Designing a minibinder against the Legionellales protein yjhB

The target is the putative ADP-ribose pyrophosphatase yjhB from Legionellales, possibly a single domain of it. Its binding site spans helices, strands and loops, and mixes nonpolar patches with many charged side chains.

Target sequence: MSQEDTYWLKLISEIQALAQNGLAYSSSEFDTQRYLRFREIAAEFASRFSTHSYEEINQLFSLEESYATPKLDVRSFVLQNNKLLLVKERSDGLWTLPGGFADVNESPSEAVVRETKEESGFDVSPLRLLALWDKLKHAHPPQWPHVYKCFFHCEIISGEKMENLEIAEIDFFRLDELPPLSTHRVTKKQLLRLYDMVFKENRTLFD

The starting binder, 70 residues with three helices: SQSGREYTQEEKEFYASLMRKLKEKLRKERGEGGEEDAKGIDAQIENLLKSDDPRIFRKRYMLVNMYAFQ

Structure prediction before any mutation:
């Protein structure tokens, strides 16, 4: 991804976060109007890098409430017969690890079990946290919001493949024969590193 | 847990509009395969608009990320 695009993403994300935090804690109508204007400015900048209009982005930003903090994404890394469980997202037609955002009142390991069941049909047991990575430190396309990604080594304990509204296909792949990946969700370099972590190291990676 | 907030119909319709843009993109870019994925997106839109389940909004960031900075 372009270093210039990442540079602007970081500035836009910071302005948006400052505005969001200001709106969450402001007790003054004048300060509220200042923070609303900062949010609008962030949306104007973001619209120059997006296929969405200013109005769409500003409305999107208006849905964020309370303190701005990176979102937590959880992913399951499941090997069976030395093949990796992947799911094909309908939204982009590309493959990724089962996963998604954690919700309030669930732990990261509970979230990864839920997401793996919802997206693949398999019940899994989380065995170990393989990595906690800052999405901005890896070769993902620049995107708002800022995300931390948790990768768990999980094993299947029951269930069967079950397609759903979001997932078009579910299958197992050899690491040397990976399908086209959704790179905003996971990269090939990450999958190869996680594979090594399952077999060669007993530590958790972090940035 | 039963946590989560109730989303207004206006908020639901906004996300539906973004999903409709995705549907149109898939039809234009992928031919017959895009049509099958478009049917899946129609089902997701129907679920979003009818559902009282707050969990459906956990997916909104994925759809938004695809469109905000492409």
């Amino acid at each position: 991804m372009s270093q210039e695009d990442t540079y602007w993403l970081k500035l836009i994300s910071e302005i948006q976060a400052l505005a969001q935090n200001g709106l969450a804690y402001s007790s003054s109508e004048f300060d509220t109007q200042r923070y609303l204007r900062f949010r609008e400015i962030a949306a104007e900048f973001a619209s120059r890098f997006s296929t969405h209009s200013y109005e769409e982005i500003n409305q999107l930003f208006s849905l964020e409430e309370s303190y701005a903090t990176p979102k937590l994404d959880v992913r399951s890394f499941v090997l069976q017969n030395n093949k990796l469980l992947l799911v094909k997202e309908r939204s982009d037609g590309l493959w990724t690890l089962p996963g998604g955002f954690a919700d309030v009142n669930e732990s990261p390991s509970e979230a990864v079990v839920r997401e793996t069941k919802e997206e693949s049909g398999f019940d899994v047991s989380p065995l170990r946290l393989l990595a906690l990575w800052d999405k901005l430190k890896h070769a993902h396309p620049p995107q708002w919001p800022h995300v931390y990604k948790c990768f768990f080594h999980c094993e299947i304990i029951s269930g069967e493949k079950m397609e759903n509204l979001e997932i078009a296909e579910i299958d197992f792949f050899r690491l040397d024969e990976l399908p086209p990946l959704s790179t905003h969700r996971v990269t090939k370099k990450q999958l190869l590193r996680l594979y090594d972590m399952v077999f060669k190291e007993n530590r958790t990676l972090f940035d | 847990s039963q946590s989560g907030r109730e989303y207004t119909q206006e908020e639901k319709e906004f996300y539906a509009s973004l999903m409709r843009k995705l549907k149109e993109k898939l039809r234009k870019e992928r031919g017959e395969g895009g049509e099958e994925d478009a049917k899946g997106i129609d089902a997701q839109i129907e679920n979003l608009l009818k559902s009282d389940d707050p969990r459906i909004f956990r997916k909104r960031y994925m759809l938004v990320n695809m469109y905000a900075f492409q």

All structures and outcomes here are computational predictions, and none has been measured. Each mutant is made from and compared with the incumbent, the best design so far. Edited residues always belong to the binder.

1. Problem: What follows from tyrosine in place of Met62 and aspartate in place of Gln70? Met62, in helix 3, rests against target Arg185, while the terminal Gln70 grazes target Phe49, Ser50 and Thr51. Solution: The mutant ranks higher and becomes the incumbent. Tyr62 lies against target Phe101 and hydrogen-bonds to target Asp73 and Arg75, while Asp70 hydrogen-bonds to target His184. These polar pairings may explain the gain, but neither edit can be credited alone.

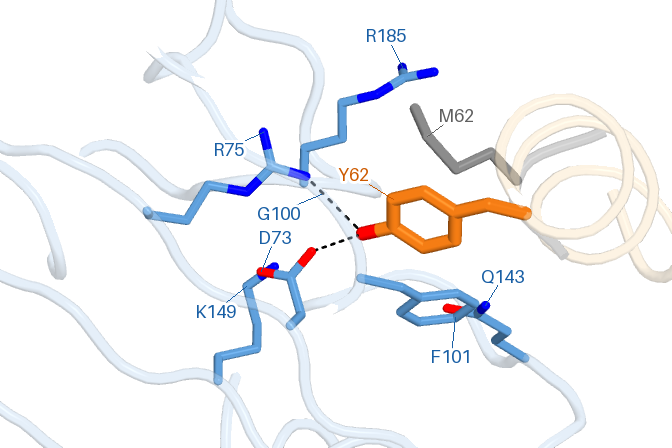
Tyrosine (orange) in place of Met62 (gray), with target residues in blue, including Asp73, Arg75, Phe101 and Arg185. Only one of the repeated predictions is pictured each time, with dashes for its possible hydrogen bonds; only those that persist from model to model count as bonds in the text.

2. Problem: How does lysine in place of Arg30 fare? This helix 1 arginine brushes target Asp92 and Gly93. Solution: It ranks about level, so the incumbent stays. Lys30 hydrogen-bonds to the backbone of target Asp92, but binder Gln44 loses its packing against target Leu165, perhaps an even trade.

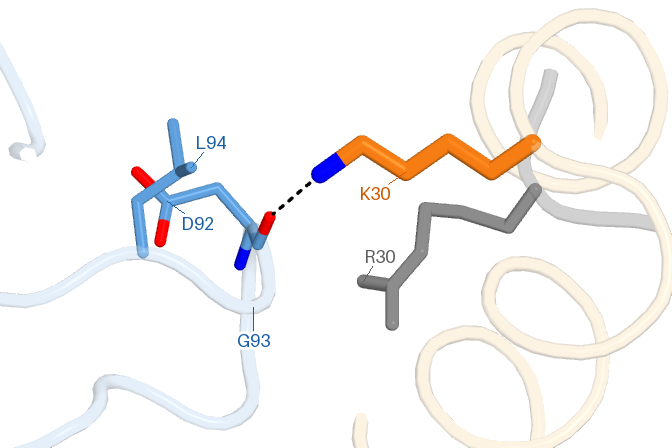
Lysine in place of Arg30, with target Asp92, Gly93 and Leu94.

3. Problem: The N-terminal Ser1 lightly contacts target Glu65 and Lys71. What does arginine in place of Ser1 do? Solution: Predicted binding is essentially unchanged, and the edit is dropped. Arg1 merely skims target Leu63 and Glu64, so the added charge seems to find no firm partner.

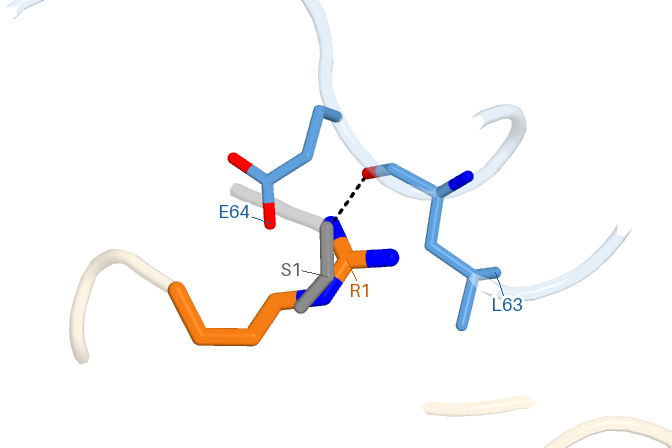
Arginine in place of Ser1, with target Leu63 and Glu64.

4. Problem: What about valine in place of Leu63 with asparagine in place of Phe69? Binder Leu63, in helix 3, touches target Ser91, and Phe69, in the C-terminal tail, sits among target Leu9, Ala46, Phe49, Ser50 and Trp144. Solution: The pair is computed to be unfavorable and is discarded. The binder shifts, with Val63 meeting target Gln143 and Asn69 scarcely reaching target Asp5. A small amide probably cannot fill the ring's largely nonpolar pocket, though the valine may also contribute.

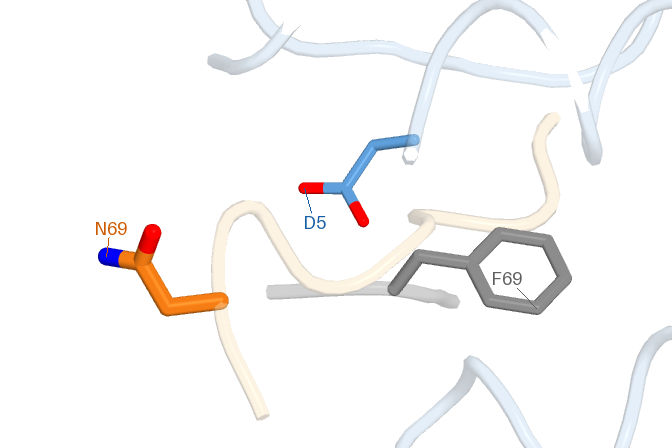
Asparagine in place of Phe69, with target Asp5.

5. Problem: Tyr67, at the end of helix 3, lies against target Asp92 and His184 and hydrogen-bonds to the former. How does aspartate in place of Tyr67 compare? Solution: It is predicted to weaken binding and is not kept. The binder repositions, leaving Asp67 in faint contact with target Asp5 and Phe49. Losing the ring and bringing a negative charge near target Asp92 are both plausible causes.

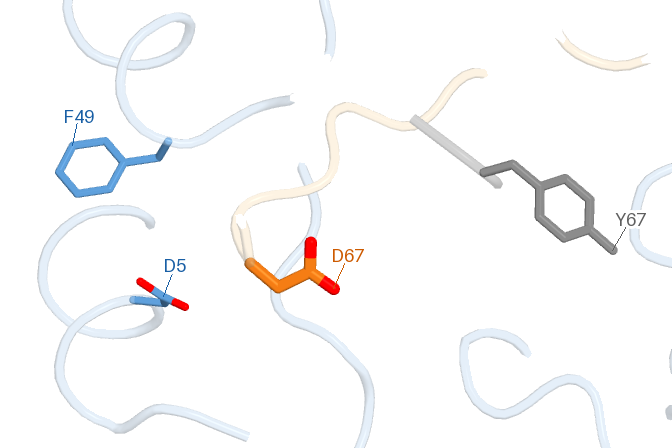
Aspartate in place of Tyr67, with target Asp5 and Phe49.

6. Problem: What happens with tyrosine in place of Phe14 and methionine in place of Phe69? Phe14, in helix 1, lies along target Glu56, Gln59, Leu60 and Leu63, and Phe69 occupies its pocket by target Trp144. Solution: The mutant ranks far lower and is set aside. It cannot be placed reliably on the target, so contacts offer no explanation. Burying a hydroxyl at position 14 or losing the ring at 69 could be costly.

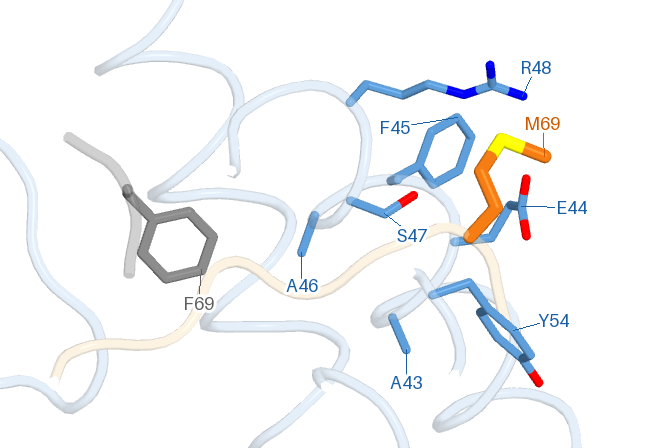
Methionine in place of Phe69, overlaid on the incumbent's pose, with target Phe45, Ala46 and neighbors.

7. Problem: Tyr61, in helix 3, hydrogen-bonds to target Glu64 and contacts target Lys71 and Phe101. What is the effect of phenylalanine in place of Tyr61? Solution: The edit is computed to be neutral, and tyrosine stays. Phe61 settles against target Glu64, Trp144 and Pro145, suggesting that ring packing can make up for the missing hydrogen bond.

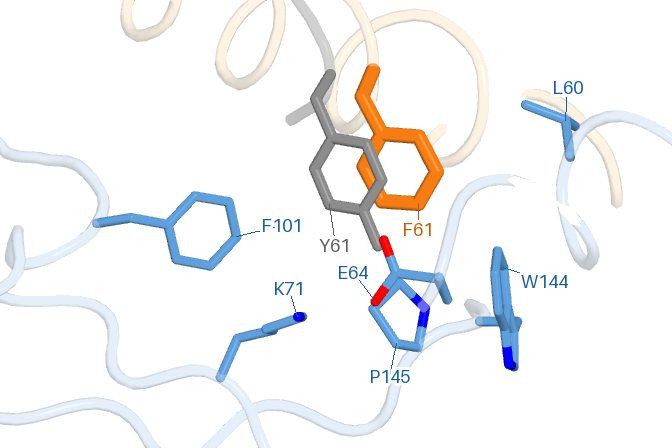
Phenylalanine in place of Tyr61, with target Glu64, Lys71, Phe101, Trp144 and Pro145.

8. Problem: How does threonine in place of Gln2 perform? This residue of the N-terminal loop grazes target Glu65. Solution: The ranking hardly moves, and the incumbent remains. Thr2 has no lasting target contact, and there was probably little here to lose.

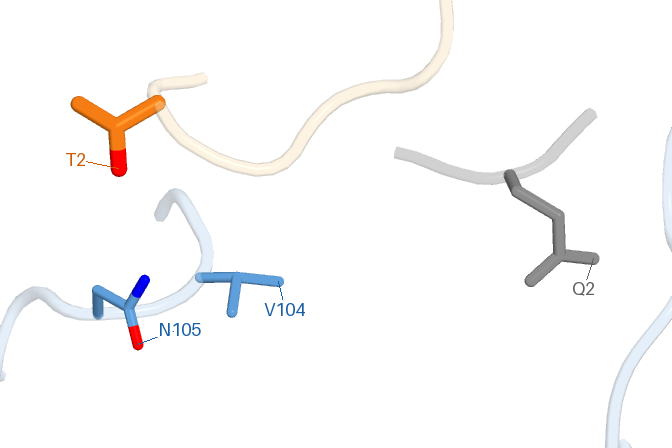
Threonine in place of Gln2, with target Val104 and Asn105.

9. Problem: What results from arginine in place of Gln2 and histidine in place of Phe14? Gln2 brushes target Glu65, while Phe14 covers the target helix bearing Leu60 and Leu63. Solution: The pair is expected to reduce affinity greatly and is rejected. No dependable bound arrangement emerges. Both mutants with a more polar ring at position 14 fare very poorly, which suggests a nonpolar preference, but each carries a second edit.

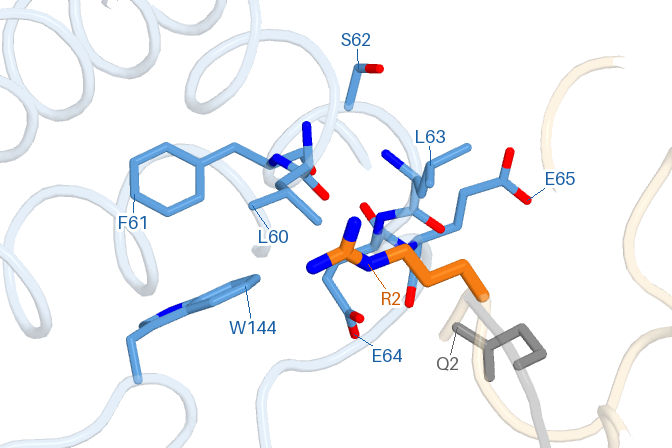
Arginine in place of Gln2, overlaid on the incumbent's pose, with target Leu60 through Glu65 and Trp144.

10. Problem: Arg30 sits at the edge of target Asp92 and Gly93. What does histidine in place of Arg30 bring? Solution: Expected affinity is about the same, so arginine stays. His30 rests on target Asp92 and hydrogen-bonds to its backbone, while binder Asp70 loses its bond to target His184. As with lysine, a local gain may be offset elsewhere.

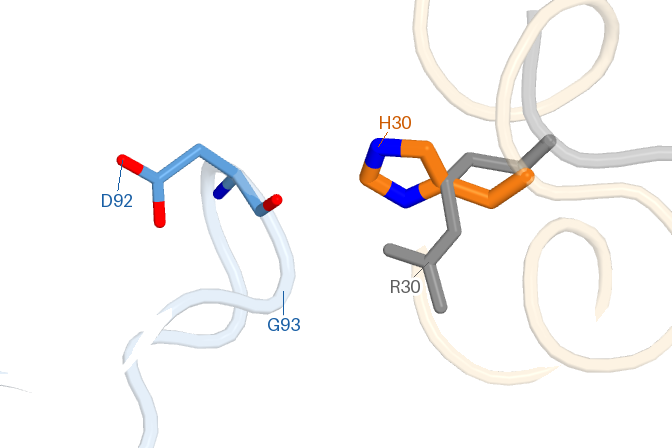
Histidine in place of Arg30, with target Asp92 and Gly93.

11. Problem: Asp70 hydrogen-bonds to target His184. How does arginine in place of Asp70 rank? Solution: It ranks lower and is dropped. Arg70 only skims target Met1, Asp5 and Phe49, while binder Met66 and Tyr67 lose contact with target Arg185 and Asp92, respectively. The long, positive side chain appears to unsettle this end of the binder.

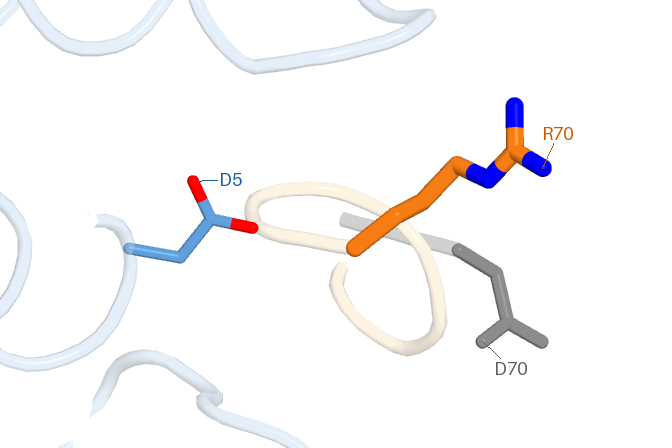
Arginine in place of Asp70, with target Asp5.

12. Problem: What about lysine in place of Phe69 and threonine in place of Asp70? The old residues engage the pocket by target Trp144 and the side chain of target His184, respectively. Solution: Together the edits are expected to hurt, and neither is kept. The binder moves, and neither new residue holds a steady target contact. A charged lysine likely suits the nonpolar pocket poorly, though the lost hydrogen bond may matter too.

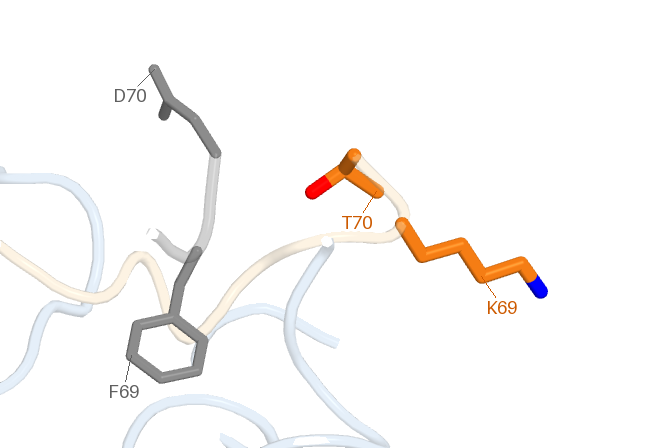
Lysine in place of Phe69 and threonine in place of Asp70, with no target residue near enough to draw.

13. Problem: What follows from aspartate in place of Tyr67 with leucine in place of Phe69? Tyr67 contacts target Asp92 and His184, and Phe69 fills the pocket by target Leu9 and Trp144. Solution: The mutant is computed to be unfavorable, and the incumbent stands. In a shifted pose, Asp67 forms a backbone-to-backbone hydrogen bond with target Phe49, and Leu69 meets target Arg48. The aspartate already ranks lower alone, so leucine's share is unclear.

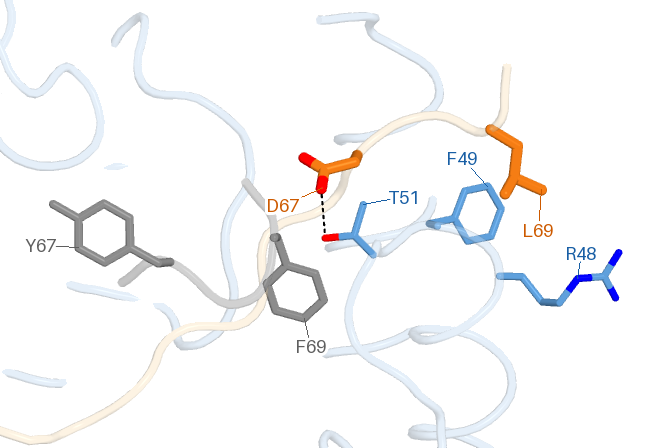
Leucine in place of Phe69 and aspartate in place of Tyr67, with target Arg48, Phe49 and Thr51.

14. Problem: Ala68, in the tail, hydrogen-bonds through its backbone to target Ser50. What does leucine in place of Ala68 do? Solution: It is predicted to strengthen binding greatly, and this mutant becomes the incumbent. Leu68 keeps the hydrogen bond and nestles against target His52 and Leu60, probably filling space that alanine leaves empty. Elsewhere, binder Arg5 gains a salt bridge to target Glu65.

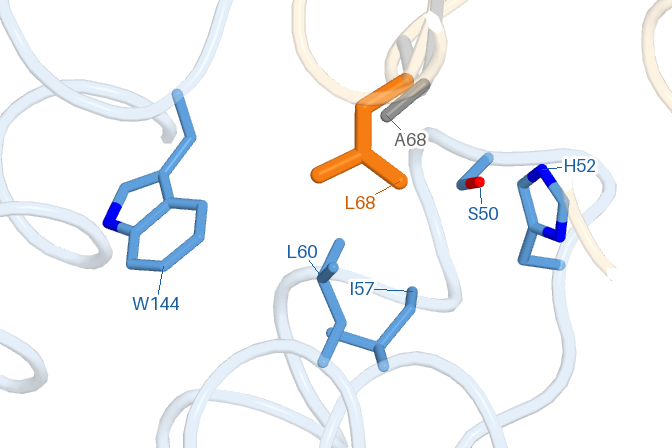
Leucine in place of Ala68, with target Ser50, His52, Ile57, Leu60 and Trp144.

15. Problem: How do asparagine in place of Arg5 and tyrosine in place of Glu11 fare? Arg5, in the N-terminal loop, pairs with target Glu65, and Glu11, in helix 1, leans on target Leu63. Solution: The mutant ranks far lower and is discarded. Asn5 makes no steady contact, while Tyr11 still touches target Leu63. The lost salt bridge is a plausible cause, but the bulkier tyrosine cannot be excluded.

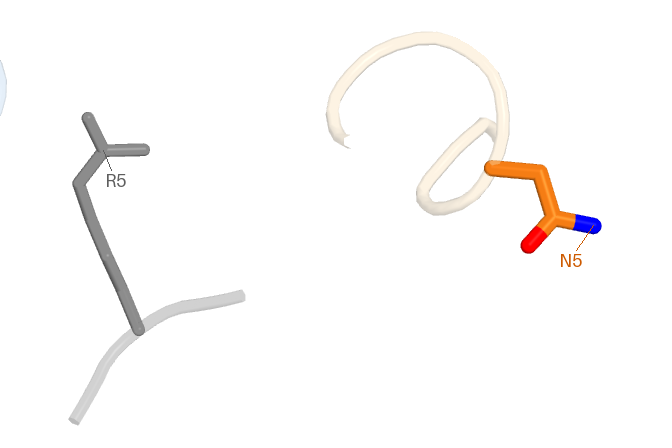
Asparagine in place of Arg5, with no target residue near enough to draw.

16. Problem: Asp37, in helix 2, rests against target Arg90. What is the effect of valine in place of Asp37? Solution: The edit is expected to enhance affinity and is carried forward. Val37 contacts target Asp92, and binder Arg30 gains packing against target Leu94. Removing a negative charge near target Asp92 may let these surfaces fit better.

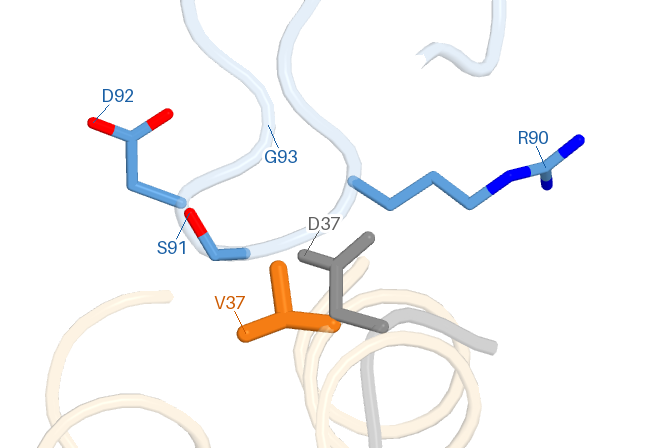
Valine in place of Asp37, with target Arg90, Ser91, Asp92 and Gly93.

The best design overall is mutant 16, which carries Val37, Tyr62, Leu68 and Asp70. It ranks far higher than the start, and its interface is predicted with confidence.

Its sequence: SQSGREYTQEEKEFYASLMRKLKEKLRKERGEGGEEVAKGIDAQIENLLKSDDPRIFRKRYYLVNMYLFD

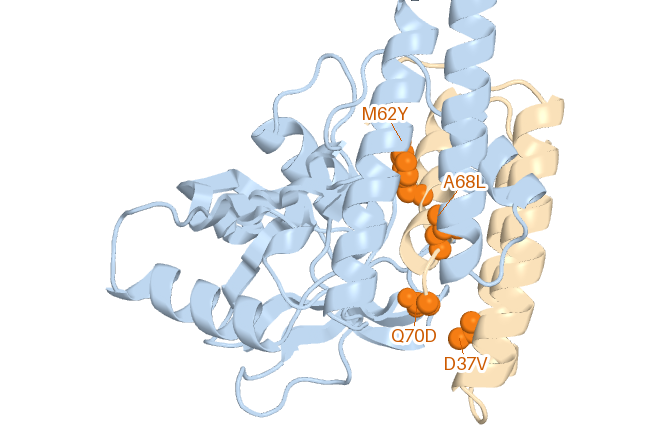
The final complex, with the target pale blue, the binder pale orange and side chains that differ from the start as orange spheres.

The predictions favor an interface carried by the binder's helix 3 and tail. The clearest evidence there supports nonpolar leucine at 68 against target His52 and Leu60, and tyrosine at 67 beside target Asp92 and His184. Tyrosine at 62, against target Phe101, and aspartate at 70, bonded to target His184, are favored as a pair, while either tyrosine or phenylalanine serves at 61. In helix 2, uncharged valine is preferred to aspartate at 37.

The predictions also favor keeping binder Phe14 and Phe69 on their largely nonpolar patches and binder Arg5 opposite target Glu65, though this rests on paired edits. The single edits at binder positions 1, 2 and 30 make little difference. The changes to avoid are aspartate at 67, arginine at 70 and, less certainly, polar rings at 14 or nonaromatic side chains at 69.